Student: What surface does this nanobody cover?

Tutor: A patch of loops, helix and strands, mixing aromatic and charged side chains, on a calcium/calmodulin-dependent protein kinase II association domain from Pseudomonadota. All structures and binding outcomes here are computed predictions, not assay results.

Student: The target is: MKRNLAERAQQLQGPRYRGARSTLVNWTEAVAAGQIEGILKLYAPDAVLVPTLSNEIVFSEDDRRRYFEFFLSDGVPSCEIKRDEVRIDQQNSTVLIGGIYCFVFPRKSGVEKVPARFLFTFEEFGTRWLITGHHSSRCV

The starting binder, numbered sequentially rather than by an antibody scheme, is: QVQLVESGGGLVQPRGSLRLSCAASGFDLGLYSVSWYRQAPGKEREMVSTISVITGSTNYSDSVKGRFTISRDNAKNTVYLHMNSLKPEDTAVYYCNARDFLSSPWGQGTQVTVSS

Structure prediction before any mutation:
């Protein structure tokens, strides 16, 4: 069953969307601050990460820590959301945000831009919205 | 099985050139940062050059800047070290190291000898 445009517009003004969006924004800010623990706390304990820089599926907090330590080891980038689309599942209190972000790494002369495709899933845990799924891959 | 194999070493005259290869089997080297290290007898292993998988940028030690070039060929699952203007001080065993967030495999090394 497809949602009509008026119902979708109302959902994009609701607390589920705002909660998930806030967590996504916090994620981009934690990355830009180089704060490993700030990134990790945004993930559910059993969150699944399918990252750009590995063929491994990252399921544990320890491996998520190792992955982001590696990702940030060549400089700390800013992260700019370029475009996104949202799906809200009211029945299961799940939000999906997919899109394009761009990591901008500082270099001696200018910047290095690394655009990538992302898909995040979010679920509500008490008063917080946490990442439960995250895929990232380089743009083709 | 996971392997890194260096090749292309040998005996060369001063001011000569060599190309070292670091070929991977059993895994995709394109998902790894790759570094060349070298170790002369009685000395500590030192970094020579690195190519980052994160950004694609290259780095060189001061002793080889302008003379050595690191490059990556993902289609061949191989990283190269192009060495020009070789000096006797470049004589060493050259090692390839690949690194991601889980592992850091090493090759066995290839001897480069620059004679006068």
């Amino acid at each position: 069953m497809k949602r009509n445009l008026a119902e979708r517009a109302q959902q994009l003004q609701g607390p589920r969307y705002r909660g998930a969006r806030s967590t996504l924004v916090n994620w981009t800010e934690a990355v830009a601050a180089g704060q490993i623990e700030g990134i990790l706390k945004l993930y559910a304990p059993d969150a699944v990460l399918v990252p750009t820089l590995s063929n491994e599926i990252v399921f544990s907090e320890d491996d998520r820590r190792r992955y982001f330590e590696f990702f940030l080891s060549d400089g700390v980038p800013s992260c700019e959301i370029k475009r996104d689309e949202v799906r809200i599942d009211q029945q299961n209190s799940t939000v999906l945000i997919g899109g394009i972000y761009c990591f901008v790494f500082p270099r001696k002369s200018g910047v290095e831009k690394v655009p990538a495709r992302f898909l995040f899933t979010f679920e509500e845990f008490g008063t917080r919205w946490l990442i439960t799924g995250h895929h990232s891959s380089r743009c083709v | 099985q996971v392997q890194l194999v260096e090749s292309g070493g040998g005996l060369v005259q001063p001011r000569g050139s060599l190309r070292l290869s670091c070929a991977a089997s059993g895994f995709d080297l394109g998902l790894y940062s790759v570094s060349w290290y070298r170790q002369a007898p009685g000395k500590e292993r030192e970094m020579v050059s690195t190519i980052s998988v994160i950004t694609g940028s290259t780095n060189y030690s001061d002793s080889v800047k302008g003379r050595f070039t690191i490059s990556r060929d993902n289609a061949k699952n191989t990283v190269y070290l192009h060495m020009n203007s070789l000096k006797p001080e470049d004589t060493a065993v050259y090692y390839c190291n690949a690194r991601d967030f889980l592992s850091s495999p090493w090759g066995q090394g290839t001897q480069v000898t620059v004679s006068s």

Binder L31 lies against target L53, S54 and N55; binder V53 meets target F70 and R138. How do L31D and V53A affect the bound state?

Tutor: It is predicted to be greatly destabilised, with no reliable pose. Both mutations remove hydrophobic surface, a plausible cause.

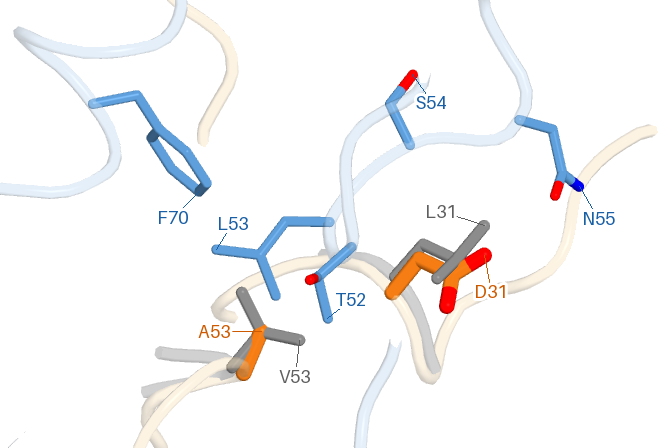
L31D and V53A overlaid on the earlier pose near target L53, S54, N55 and F70, with old side chains gray, new ones orange and target residues blue. The close-ups each come from a single predicted structure, whose polar contacts are dashed; only those that persist from model to model count as bonds in the text.

Student: Binder S33 grazes target F70, and binder L102 rests on target E56. Is S33T with L102F a gain or a loss?

Tutor: A large predicted loss. Both positions keep their partners, and binder L31 loses target S54, which hardly explains so much.

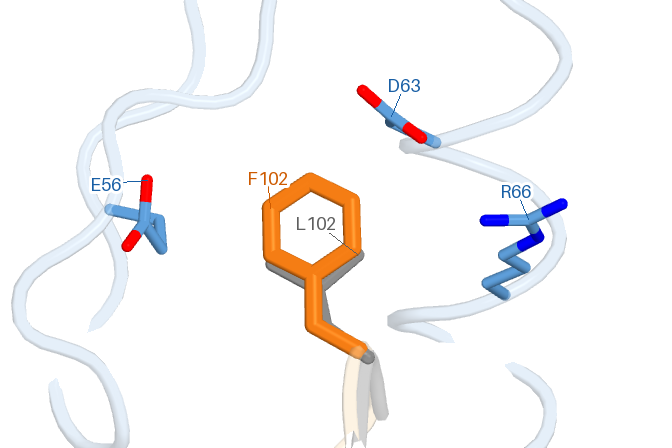
L102F beside target E56, D63 and R66.

Student: Binder S52 hydrogen-bonds to target D74. Does S52R, with L31F at the target's L53–N55 loop, weaken or strengthen the grip?

Tutor: It sharply weakens the predicted grip, leaving the pose uncertain. Either larger side chain may crowd the interface.

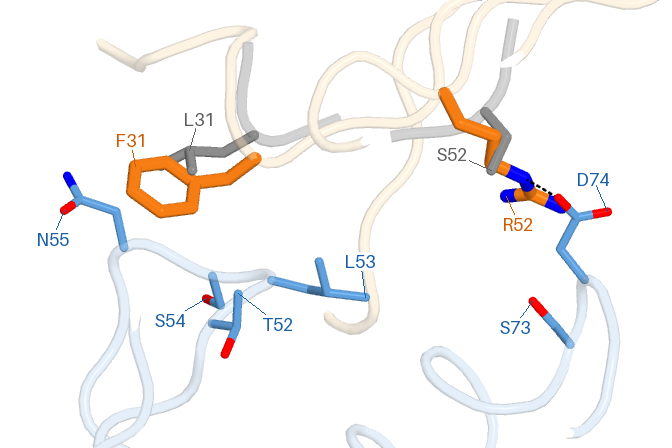
L31F and S52R near target L53, N55 and D74.

Student: In CDR3, F101 sits among target S54, V58, D63, R66, Y67 and F70. What is the impact of F101W?

Tutor: The modelled bound state is stabilised, and this becomes the current lead. Tryptophan keeps those neighbours, reaches target E56 and hydrogen-bonds to S54, probably helped by its larger ring and NH donor. Binder L102 trades E56 packing for a backbone bond to target R66.

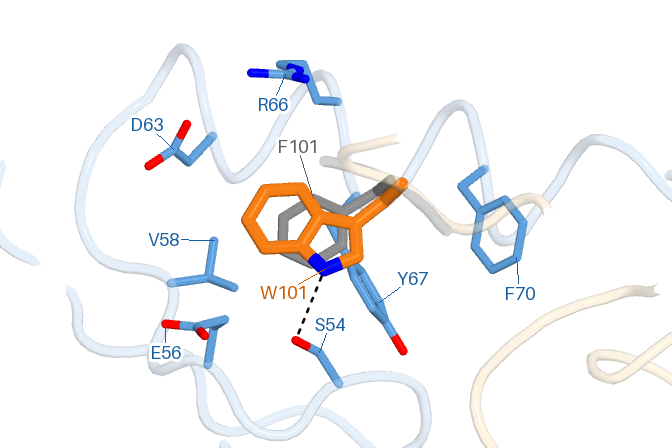
F101W among target S54, E56, R66, Y67 and F70.

Student: Binder S57 now skims target D74 and R107. Do S57F and L102P, at that R66 contact, bring a gain or a loss?

Tutor: A heavy computed loss, without a dependable pose. Proline may distort CDR3, or phenylalanine may suit its charged surroundings poorly.

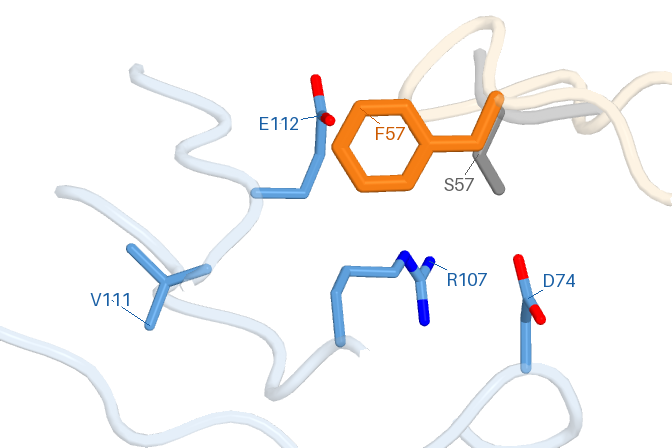
S57F overlaid on the earlier pose near target D74 and R107.

Student: Binder D100 only brushes target F70. Does D100S loosen or tighten the grip?

Tutor: It is expected to loosen it greatly, and no clear pose emerges. That faint contact doesn't explain it.

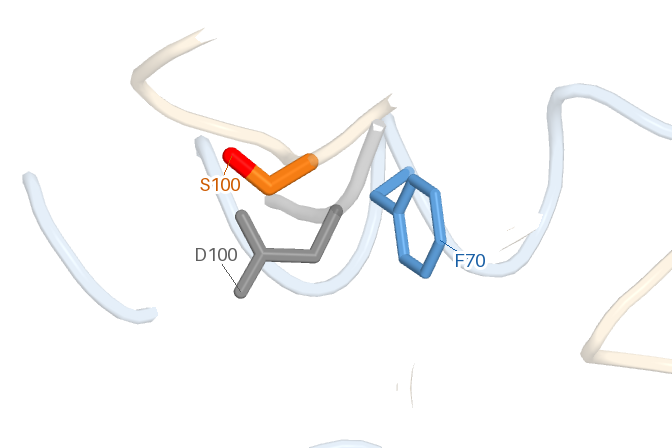
D100S overlaid on the earlier pose beside target F70.

Student: Binder T55 hydrogen-bonds to target D74 and R107 and leans on F105. How does T55Q, with D100M near target F70, affect the complex?

Tutor: It is strongly destabilised in the prediction, with no settled placement. Glutamine may be too long for threonine's bonds, though either mutation could be responsible.

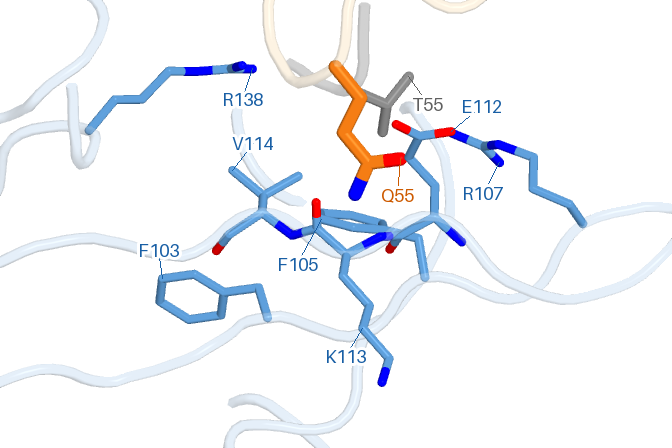
T55Q overlaid on the earlier pose near target F105 and R107.

Student: Binder R99 rests against target F70, and binder L31 against the target's L53–N55 loop. Are L31I and R99K a gain or a loss?

Tutor: A predicted gain, so both join W101 in the current lead. Isoleucine keeps the loop contacts, while lysine only grazes F70. The branched shape may fit better, but neither mutation can be credited alone.

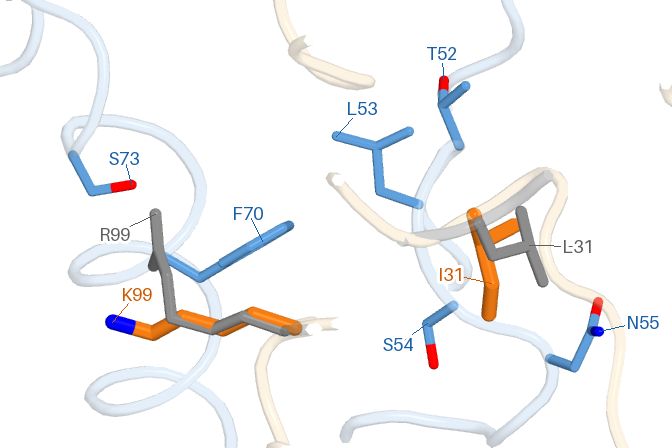
L31I and R99K with target L53, S54, N55 and F70.

Student: Does K99I, at that light F70 contact, weaken or strengthen the hold?

Tutor: It weakens the modelled hold severely, and the pose is unreliable. Perhaps this position needs a long, positive side chain.

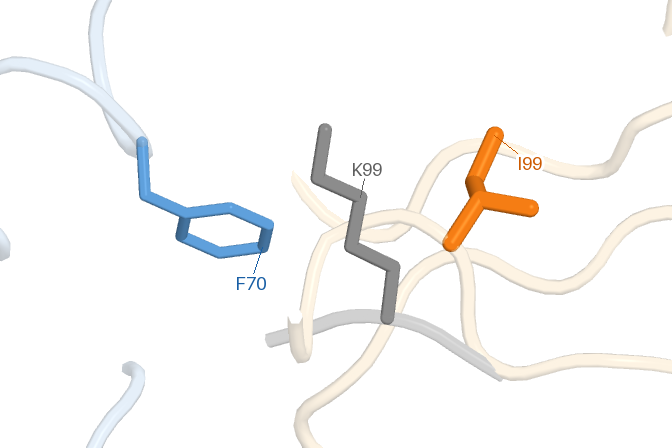
K99I overlaid on the earlier pose beside target F70.

Student: Binder V53 touches target L53, F70 and R138, while binder W101 bonds to target S54. What do V53W and W101F do to the bound state?

Tutor: They are predicted to destabilise it greatly, leaving no trustworthy pose. Phenylalanine gives up the ring NH, and tryptophan may overfill valine's space.

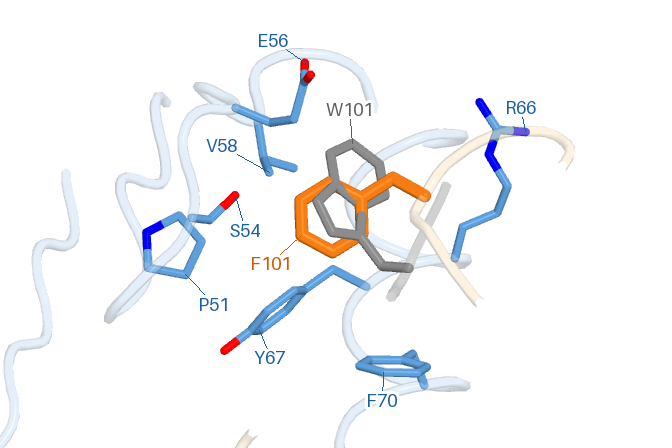
W101F among target S54, V58, R66, Y67 and F70.

Student: Is D100L, beside target F70, with W101S, in the target's S54–Y67 site, a gain or a loss?

Tutor: A large expected loss, with no convincing placement. Removing the broadly packed ring is a likely contributor.

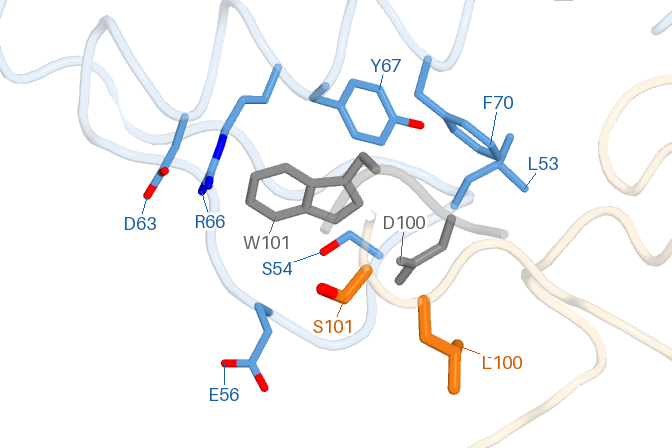
W101S and D100L overlaid on the earlier pose near target S54, Y67 and F70.

Student: Binder I54 nestles among target L53, F70, F71, D74 and F105. Does I54R, with D100F beside F70, strengthen or weaken the grip?

Tutor: The computed grip is far weaker and the pose unresolved. Burying a charge among those rings is probably costly, though D100F may contribute.

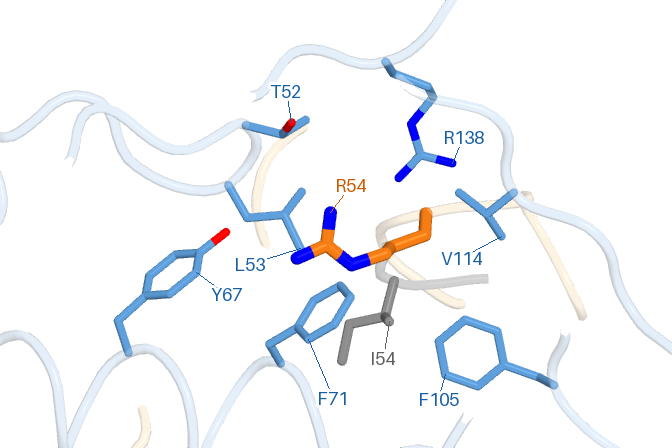
I54R overlaid on the earlier pose among target L53, F71 and F105.

Student: Binder S33 skims target F70, and binder S57 skims target D74, R107 and E112. How do S33Y and S57D affect the complex?

Tutor: The modelled complex is much less stable. Tyrosine merely brushes F70 and D74. Aspartate gains a salt bridge to R107 and a bond to target K108's backbone, but binder V53, I54 and T55 lose links to target R138, F70 and D74, respectively. CDR2 seems pulled out of its seat.

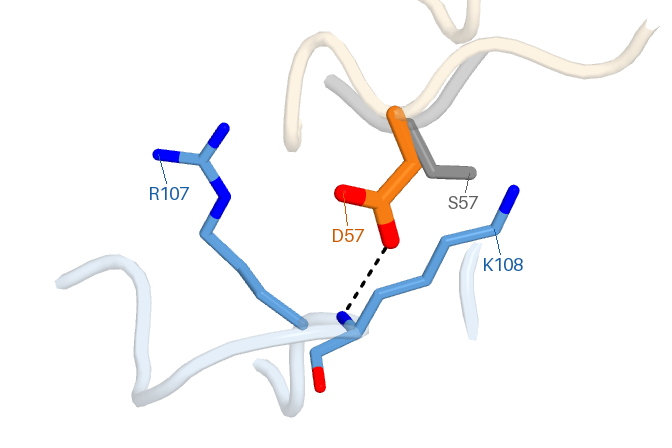
S57D with target R107 and K108, the old binder overlaid on the new pose.

Student: Binder I31 covers target L53, S54 and N55. Is I31P a gain or a loss?

Tutor: A predicted loss. Proline misses S54, and binder T55 stops packing against target D74. The short, rigid ring probably covers the loop less well.

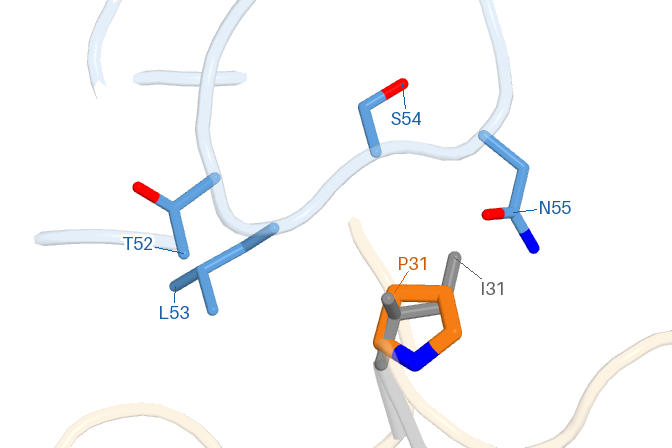
I31P against target L53, S54 and N55.

Student: Binder D100 grazes target F70, and binder L102 now just brushes target E56 and R66. Do D100S and L102K weaken or strengthen the grip?

Tutor: They strengthen the predicted grip, and both enter the current lead. Serine still grazes F70; lysine forms a salt bridge with E56 and a backbone bond to R66. D100S alone fares badly, so the charge pair is the likelier cause, although that earlier mutant also lacks I31 and K99.

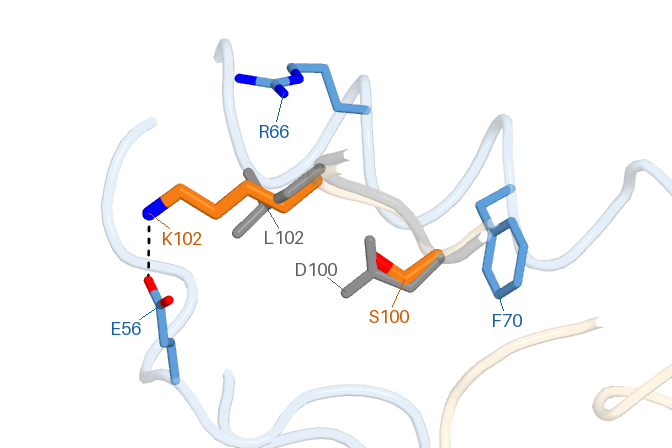
L102K and D100S with target E56, R66 and F70.

Student: Binder V53 and I54 both contact target L53 and F70. What is the impact of V53L with I54W?

Tutor: The computed bound state is greatly destabilised. Leucine keeps valine's packing but loses its backbone bond to target R138. Tryptophan reaches target F103 and V114 while leaving F70 and D74. The added bulk probably displaces CDR2.

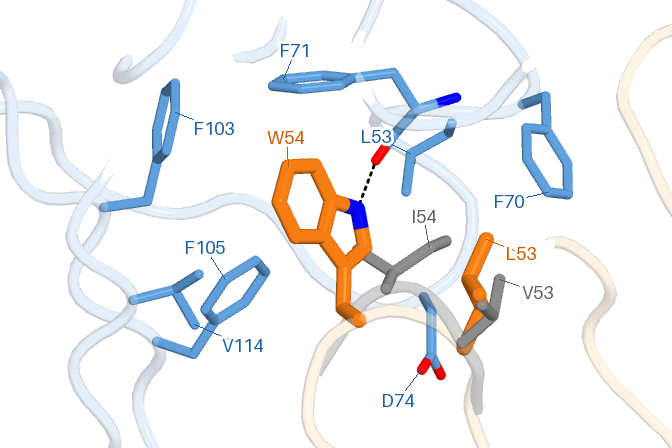
I54W and V53L among target L53, F70, F71, F103 and F105.

Student: Is I54K, in isoleucine's pocket by target F71 and F105, a gain or a loss?

Tutor: A modelled loss. Lysine keeps those contacts and bonds to the backbone of target F70 and S73, but binder S52 and T55 lose their bonds to target D74. The new bonds apparently cannot repay the disruption.

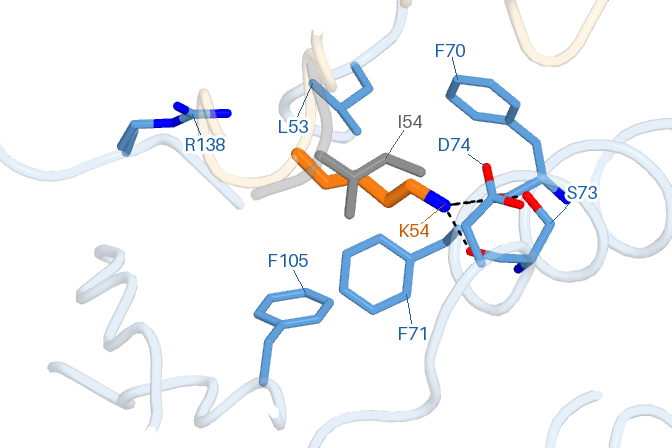
I54K among target F70, F71, S73, D74 and F105.

Student: Which design is best overall?

Tutor: The one carrying L31I, R99K, D100S, F101W and L102K, predicted to bind far better than the start: QVQLVESGGGLVQPRGSLRLSCAASGFDLGIYSVSWYRQAPGKEREMVSTISVITGSTNYSDSVKGRFTISRDNAKNTVYLHMNSLKPEDTAVYYCNAKSWKSSPWGQGTQVTVSS

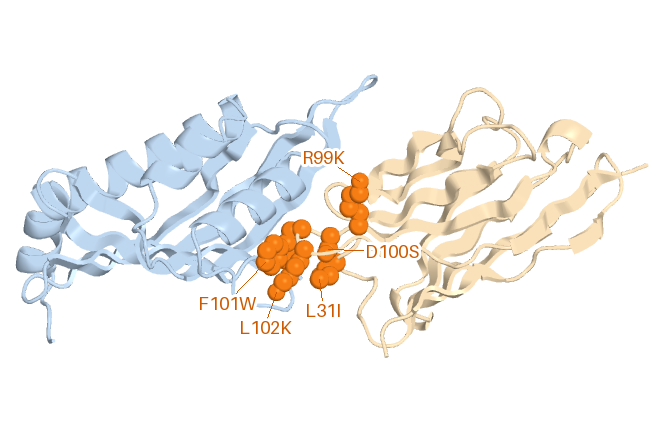
The final complex, with the target pale blue, the binder pale orange and the mutated side chains as orange spheres.

Student: What does this target want from a binder?

Tutor: In CDR3, the predictions favor tryptophan at 101, packed against target Y67 and F70 and bonded to S54, and lysine at 102, facing target E56. Position 99 seems to prefer a positive side chain, while serine at 100 succeeds only in combination. In CDR1, they favor an aliphatic residue at 31 on the target's L53–N55 loop.

In CDR2, they favor compact, hydrophobic V53 and I54 against the target's phenylalanine cluster, with small, polar S52 and T55 bonding to target D74. They disfavor extra bulk or charge in that loop, proline at 31, a smaller residue at 101, and new contacts bought at the expense of CDR2's existing ones.